# Variants of a nanobody against a NUDIX domain-containing protein

Our target is a NUDIX domain-containing protein from Streptomycetaceae.

Target sequence: MSDLPSISVSVKAAIIHGGKVLLLSYDDSADGGCFHYNLPGGKAIEGESLRDAVVRKVRQETGLAVRTVRSMFVMEYVPGQFGKNLGPQHKTQHNFLAEITDGRTAPRFSDPRDPIQLGFEWVPLDQLTTKTLIPQVAPAILAALTDTRDALVDRAQ

Starting nanobody, numbered sequentially along the chain: EVQLVESGGGLVQPGGSLRLSCAASGFTFNYYVMSWVRQAPGKGLEWIGRISYYGYANYNPSLKSLVTISRDNSKNTLYLQMNSLRAEDTATYYCARSDGFGSGGGIDGLDYWGQGTTVTVSS

Co-folded model of the target and the binder:
Amino acid sequence: MSDLPSISVSVKAAIIHGGKVLLLSYDDSADGGCFHYNLPGGKAIEGESLRDAVVRKVRQETGLAVRTVRSMFVMEYVPGQFGKNLGPQHKTQHNFLAEITDGRTAPRFSDPRDPIQLGFEWVPLDQLTTKTLIPQVAPAILAALTDTRDALVDRAQ
Amino acid sequence: EVQLVESGGGLVQPGGSLRLSCAASGFTFNYYVMSWVRQAPGKGLEWIGRISYYGYANYNPSLKSLVTISRDNSKNTLYLQMNSLRAEDTATYYCARSDGFGSGGGIDGLDYWGQGTTVTVSS
């Protein structure tokens, strides 16, 4: 048996269009939660760059065509260490700035549809901190938008 | 090791009812959100619904009137009650475990799946 723990790697996209960011809305009351938002995204897969994972997951979760602009920040969740129970999986979440490539802004539900997802909302950036995100990354998104540096160095340039 | 074993499938006439069971072992069942997912022959997956560790369920809106998900934590068992069955409900039915309590990521968040049990609704 392997004694080495596994750490999940996921990507999320802040898709910015017209001064708004796309959020997905959920009702997570099944876990003792509430109505909340998250960014589109999901698990990376072996052999795929994180920037390509953003494009794939955005297509899967929203039907939108995007390009990955730059890395914004990384968030880590370690079960049992952060006060909020977000499940048993040790995770890193790599958050990217993305932009729409074909002018189409109307998202659609994934197939199969996630039963706890209620919908989508284009949220003005100046209202972003009024929304409950889980995880609450709204301040980090806003801070990262004032900095044009790309935090991810890869050699595929 | 995590195991999920579905049972209760079989042949049923249109308009009938069927209750599927999923026996769970190898993990602390009470701590996990559980789901039912189905796949009709030649079709994609359809996420039926999910249920919290203390029994609150959320359903795919297109199936909400047809199904009820429940769990018995003392028996480590998940249930799917289906009523008024139609030919289009013919499918393999899977139980699955969520890899956490968070939202997002779609079907990728279901980390362990049973082998499935087949329901056939005669035309």
């Amino acid at each position: 048996m392997s004694d080495l723990p596994s750490i999940s790697v996921s990507v999320k996209a802040a898709i910015i269009h017209g001064g708004k960011v796309l959020l997905l809305s959920y009702d997570d009351s099944a876990d003792g939660g509430c109505f909340h938002y998250n960014l589109p995204g999901g698990k990376a897969i072996e052999g795929e760059s994180l920037r390509d994972a953003v494009v794939r997951k955005v297509r899967q979760e929203t039907g939108l065509a995007v390009r990955t602009v730059r890395s914004m920040f990384v968030m880590e969740y370690v079960p049992g260490q952060f006060g909020k129970n977000l499940g048993p999986q040790h995770k890193t979440q790599h958050n990217f700035l993305a932009e729409i490539t074909d002018g189409r802004t109307a998202p659609r539900f994934s197939d199969p549809r996630d039963p706890i997802q209620l919908g989508f909302e284009w949220v003005p950036l100046d209202q972003l901190t009024t929304k409950t995100l889980i995880p609450q990354v709204a301040p980090a998104i806003l801070a990262a938008l004032t900095d044009t540096r790309d935090a991810l160095v890869d050699r595929a340039q | 090791e995590v195991q999920l074993v579905e049972s209760g499938g079989g042949l049923v006439q249109p308009g009938g009812s069927l209750r599927l069971s999923c026996a769970a072992s190898g993990f602390t069942f009470n701590y996990y959100v559980m789901s039912w997912v189905r796949q009709a022959p030649g079709k994609g997956l359809e996420w039926i619904g999910r249920i919290s560790y203390y029994g609150y369920a959320n359903y795919n809106p297109s199936l909400k009137s047809l199904v009820t998900i429940s769990r018995d934590n003392s028996k480590n068992t998940l249930y799917l009650q289906m009523n008024s069955l139609r030919a289009e409900d013919t499918a393999t039915y899977y139980c699955a475990r969520s890899d956490g309590f968070g939202s997002g990521g779609g079907i990728d968040g279901l980390d362990y799946w049973g082998q499935g049990t087949t329901v056939t609704v005669s035309s």

Nothing here has been measured at the bench: the structures and all effects on binding are computed predictions.

## Y54H/F101P

Our first candidate makes two changes to the binder, Y54H/F101P, and the predicted effect is neutral. In CDR2, H54 grazes target D31, where tyrosine had no steady partner. In CDR3, proline keeps phenylalanine's packing on target L86 and G87 but loses N85. Binder R50 gains a salt bridge to target D114, so gains and losses may cancel. The starting design remains the parent, our best so far.

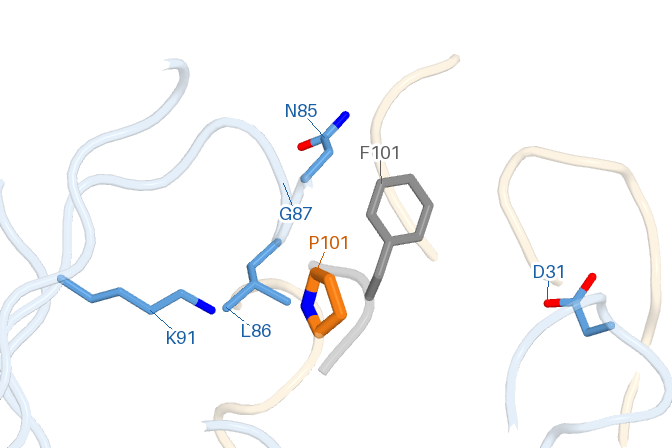
F101P near target N85, L86 and G87, with the old side chain gray, the new one orange and target residues blue. In every panel, a dashed line is a polar contact in that particular model; a bond that most other predictions lack is treated as absent in the text.

## Y31D

With Y31D, in CDR1, the modelled interaction gets stronger. The tyrosine had no steady contact, and the aspartate only brushes target P88, so the contacts leave the gain largely unexplained. This candidate becomes the parent.

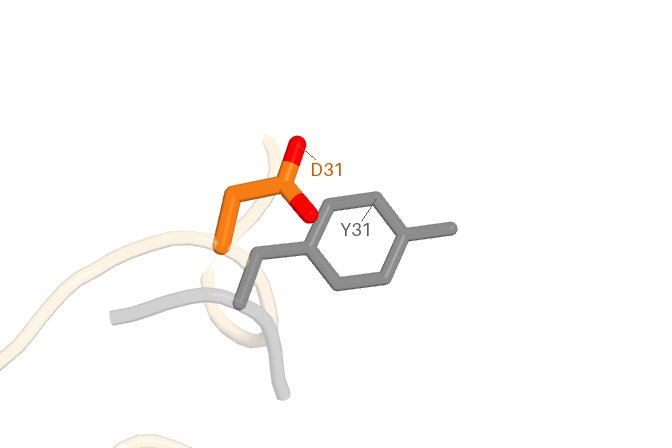
Y31D, with no target residue close enough to draw.

## Y54F

Y54F leaves the modelled interaction about the same. In the current parent, Y54 rests against target D31; without its hydroxyl, the ring rests against target A30. The hydroxyl seems dispensable, but we keep the parent.

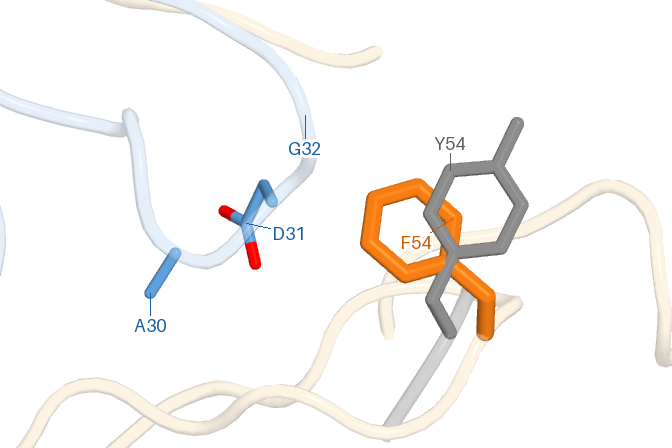
Y54F beside target A30, D31 and G32.

## R50M

The predicted effect of R50M, in CDR2, is strongly negative. Arginine lies against target P115 and I116, whereas the methionine variant cannot be placed reliably on the target. Methionine is long but uncharged, so perhaps the positive charge matters near target D114. Arginine stays.

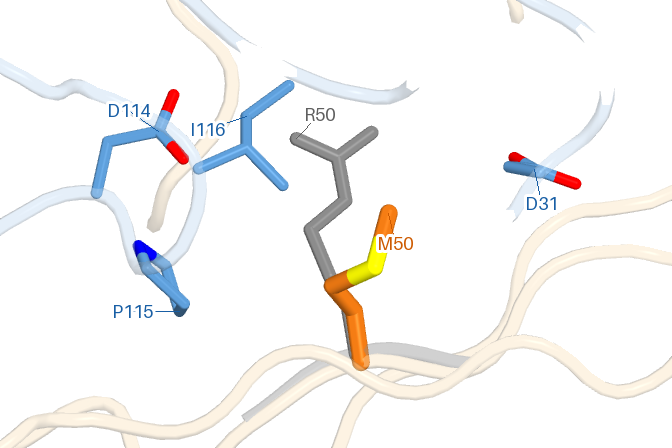
R50M laid onto the parent's pose, near target D114, P115 and I116.

## S103W

Next is S103W, in CDR3, and its predicted effect is neutral. Serine packs against target Y26 and H36 and hydrogen-bonds to H36. Tryptophan instead reaches target M75, Y77, L86, K91 and P135, with backbone hydrogen bonds to K12 and N38. Meanwhile, binder W47 loses target P112, and binder F101 loses target Y77 and K91. The big ring apparently trades one set of contacts for another, and we leave it behind.

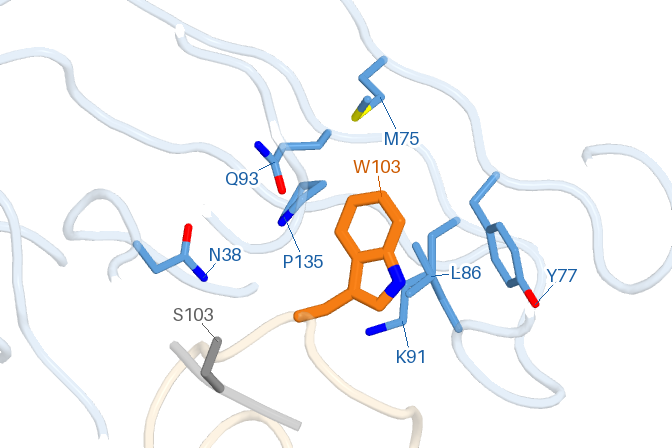
S103W, with the old binder laid onto the new pose, near target M75, Y77, L86 and P135.

## Y56T/D99Q

The modelled interaction gets much weaker with Y56T/D99Q, and no dependable pose emerges. In the parent, Y56 sits against target A30, while D99 forms salt bridges with target K43 and K91. Threonine lacks the ring's reach and glutamine lacks the charge; either loss could be responsible.

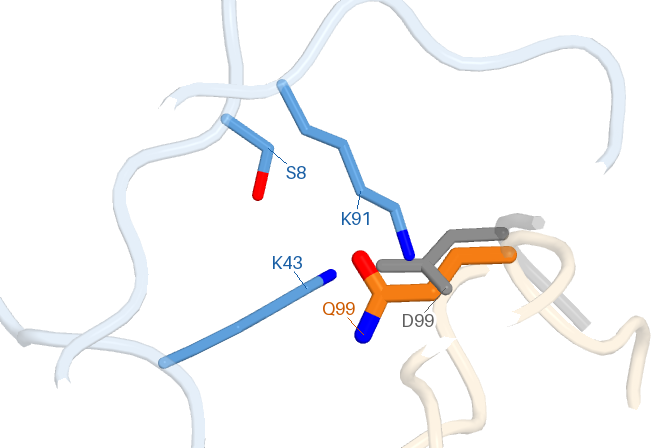
D99Q laid onto the parent's pose, near target K43 and K91.

## Y32G/I107L

For Y32G/I107L, the predicted effect is strongly negative, and the binder's placement becomes uncertain. Both original side chains lean on target prolines, Y32 on P88 and I107 on P112. Glycine removes a ring and leucine moves a branch point, but this pair cannot tell us which matters more.

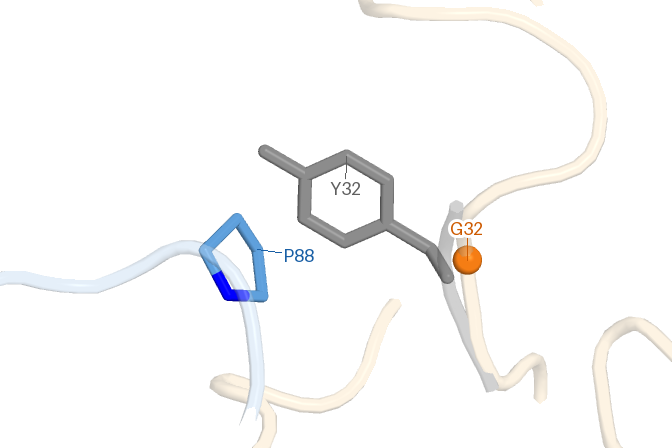
Y32G laid onto the parent's pose, beside target P88.

## D108S

D108S, in CDR3, makes the modelled interaction much weaker. The aspartate forms a salt bridge with target K57 and meets target K43 through packing and a backbone hydrogen bond. Serine yields no trustworthy pose, suggesting that a small polar group cannot stand in for the charge.

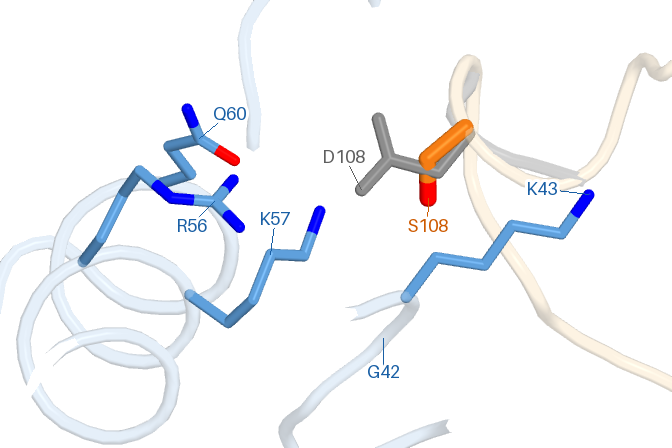
D108S laid onto the parent's pose, near target K43 and K57.

## D108K

With D108K, the predicted effect is again strongly negative. We have no reliable complex to inspect, but a positive charge replacing the partner of target K57 would plausibly be repelled by that lysine and by target K43.

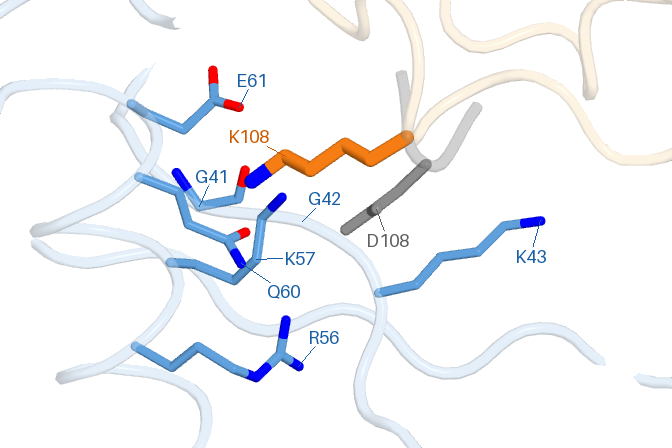
D108K laid onto the parent's pose, near target K43, R56 and K57.

## G100D/D108S

Combine two CDR3 changes, G100D/D108S, and the modelled interaction gets far weaker, with no settled pose. The parent's G100 only skims target L86, G87 and P88. Since D108S removes the bridge to target K57 and is damaging alone, we learn little here about G100D.

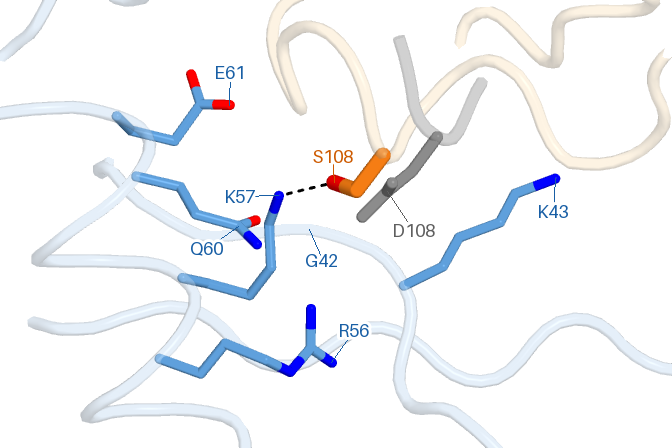
D108S near target K43, R56 and K57.

## Y56L/N58V

In CDR2, Y56L/N58V has a strongly negative predicted effect. The parent sets Y56 against target A30 and N58 against target P115 and I116; the candidate has no convincing placement. Hydrophobic character alone seems insufficient for this patch, though we cannot separate the two changes.

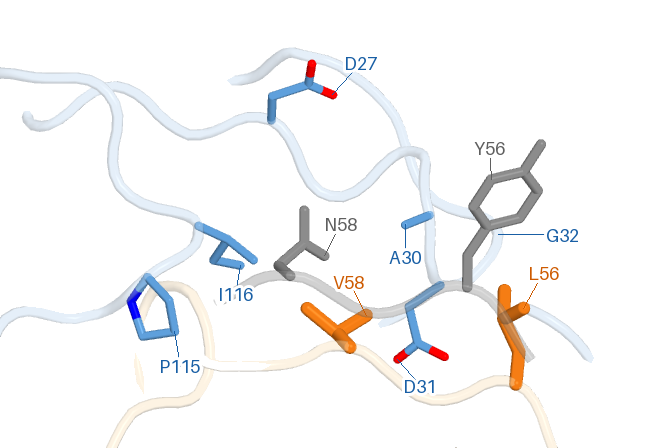
Y56L/N58V near target A30, P115 and I116.

## D108V

D108V leaves the modelled interaction far weaker and the pose unresolved. Valine cannot form aspartate's salt bridge with target K57. Polar, positive and hydrophobic replacements all fare badly, which points to a need for the negative charge. Our parent still carries only Y31D.

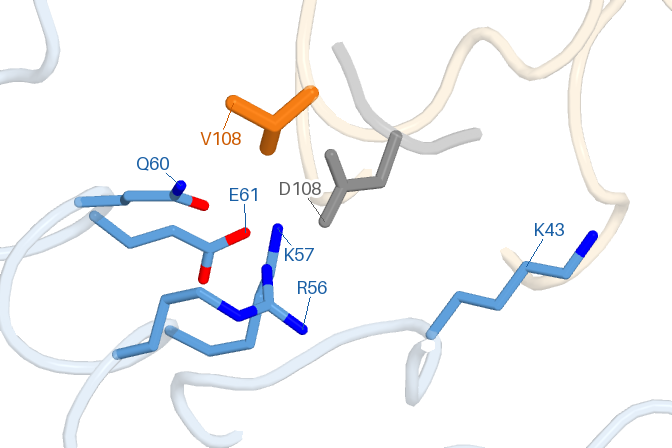
D108V near target K43, K57 and Q60.

## Y53V/G100D

The predicted effect of Y53V/G100D is positive. Valine gives up tyrosine's faint touch on target D31. At position 100, glancing contact with target L86 through P88 gives way to a salt bridge with target K91.

The neighbours adjust too: binder D99 now meets target Q89, and binder F101 exchanges target Y77 and K91 for N85 and G87. The new bridge is an attractive explanation, but neither change is tested alone. Both go into the new parent.

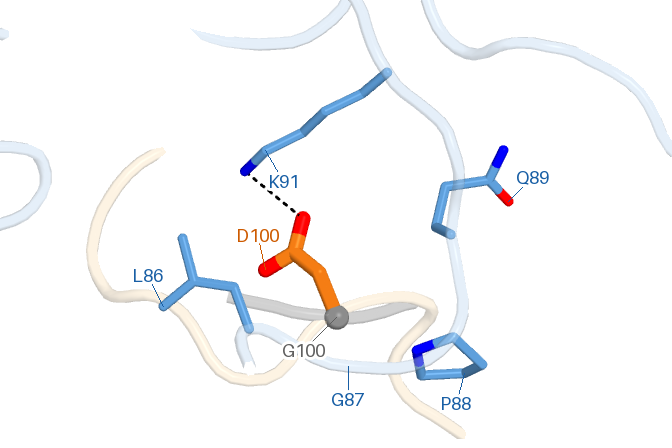
G100D near target P88, Q89 and K91.

## Y32G/S103G

With Y32G/S103G, the modelled interaction holds roughly steady. Position 32 loses target P88. Position 103 loses its packing on target Y26 and H36 but has backbone hydrogen bonds to H36 and N38.

Elsewhere, target K43 switches its salt bridge from binder D99 to binder D111, D99 settles against target P88, and binder D108 gains a bridge to target R56. These shifts may offset the losses. The parent stays.

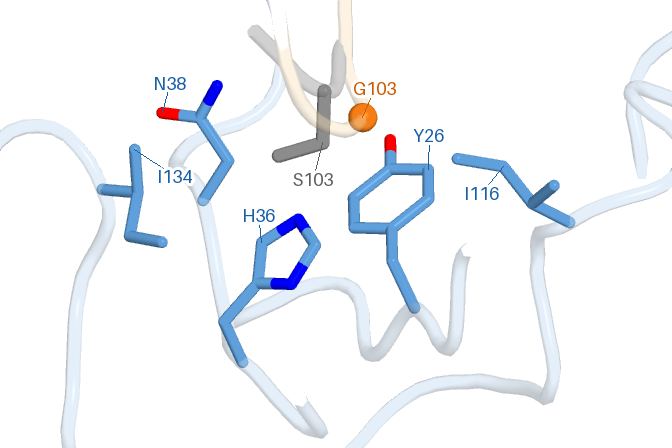
S103G near target Y26, H36 and N38.

## T28I/Y32G

T28I/Y32G, both in CDR1, makes the modelled interaction much weaker. Isoleucine grazes target N85 where threonine had no steady contact, and glycine again loses target P88. Binder D99 leaves target K43 for K91 and the Q89 backbone, while binder D100 loses its K91 bridge and F101 loses target N85. A new bridge from binder R50 to target D114 apparently cannot compensate. Removing the ring may unsettle CDR3, although T28I could contribute.

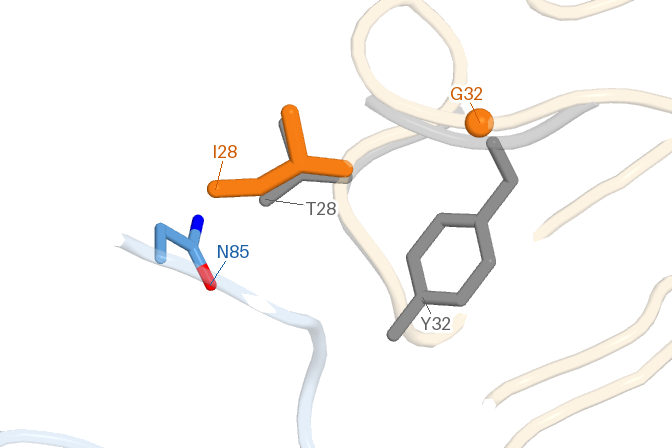
T28I/Y32G near target N85, with the old binder laid onto the new pose.

## Y112I

At the end of CDR3, Y112I has a neutral predicted effect. Neither side chain holds a steady contact with the target, which probably explains the tolerance. We keep tyrosine.

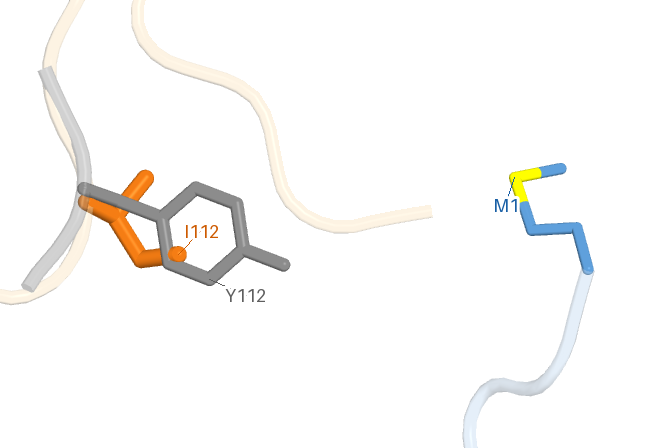
Y112I with target M1.

## I51L

The modelled interaction is essentially unchanged by I51L. Neither residue at this CDR2 position engages the target steadily. Binder N58 gains target P115 while binder Y56 loses target A30, seemingly an even trade, and the parent stands.

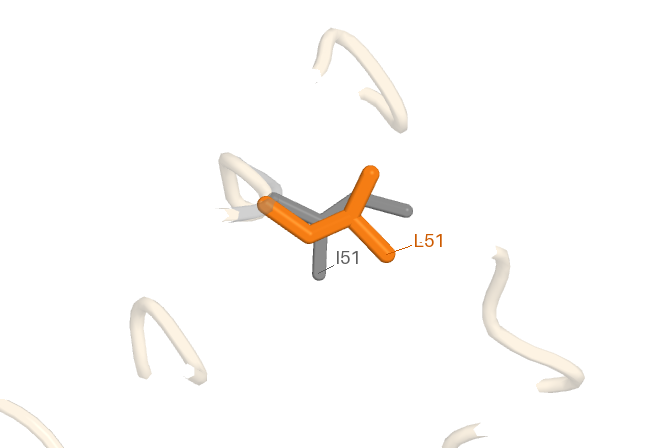
I51L, with no target residue near enough to show.

## S103G

With S103G on its own, the modelled interaction gets stronger, and we keep the change. Serine's packing on target Y26 and H36 disappears, while glycine makes backbone hydrogen bonds to H36 and N38. Its flexibility may let the loop fit more comfortably. The same change was neutral alongside Y32G, which suggests that losing Y32 carries a cost.

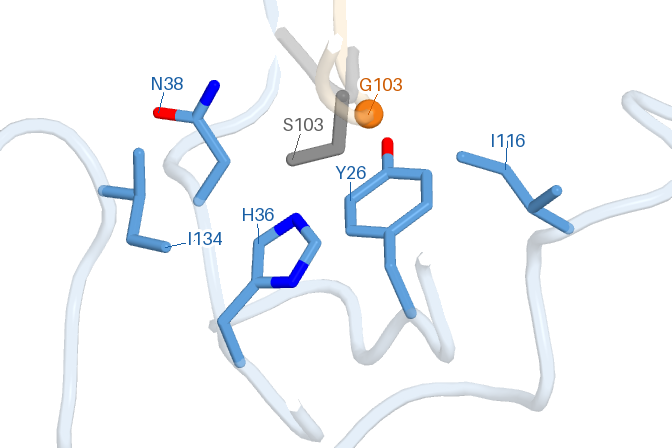
S103G beside target Y26, H36 and N38.

## Y31D/Y53V/G100D/S103G

Our best candidate carries Y31D/Y53V/G100D/S103G. Its modelled interaction is far stronger than the starting design's, and its interface is predicted with confidence.

Final sequence: EVQLVESGGGLVQPGGSLRLSCAASGFTFNDYVMSWVRQAPGKGLEWIGRISVYGYANYNPSLKSLVTISRDNSKNTLYLQMNSLRAEDTATYYCARSDDFGGGGGIDGLDYWGQGTTVTVSS

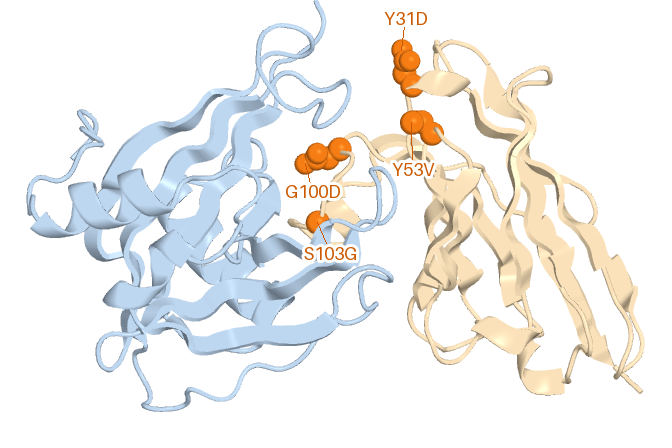
The whole final complex, with the target pale blue, the binder pale orange and side chains that differ from the start as orange spheres.

So what does this target want? The predictions favor an acidic CDR3 facing its lysines: binder D99 with target K43, D100 with K91, and D108 with K57. Between those acids they favor glycines that bond through the backbone: binder G103 to target H36 and N38, G104 to Y26, and G105 to K57.

They also favor aromatic rings against the target's N85 to P88 loop, supplied by binder F101 and Y32. Binder L45, W47, R50, N58 and I107 cover the target's P112 to I116 loop, while binder Y56 rests on target S29. Aspartate is preferred to tyrosine at binder position 31 for unclear reasons, and positions 51, 54 and 112 tolerate the replacements tried.

The predictions argue most clearly against replacing binder D108 or swapping R50 for methionine. Paired changes also counsel against stripping Y32, or altering Y56 together with N58 or D99. And bulk at position 103 brings no predicted gain: there, the favored residue is glycine.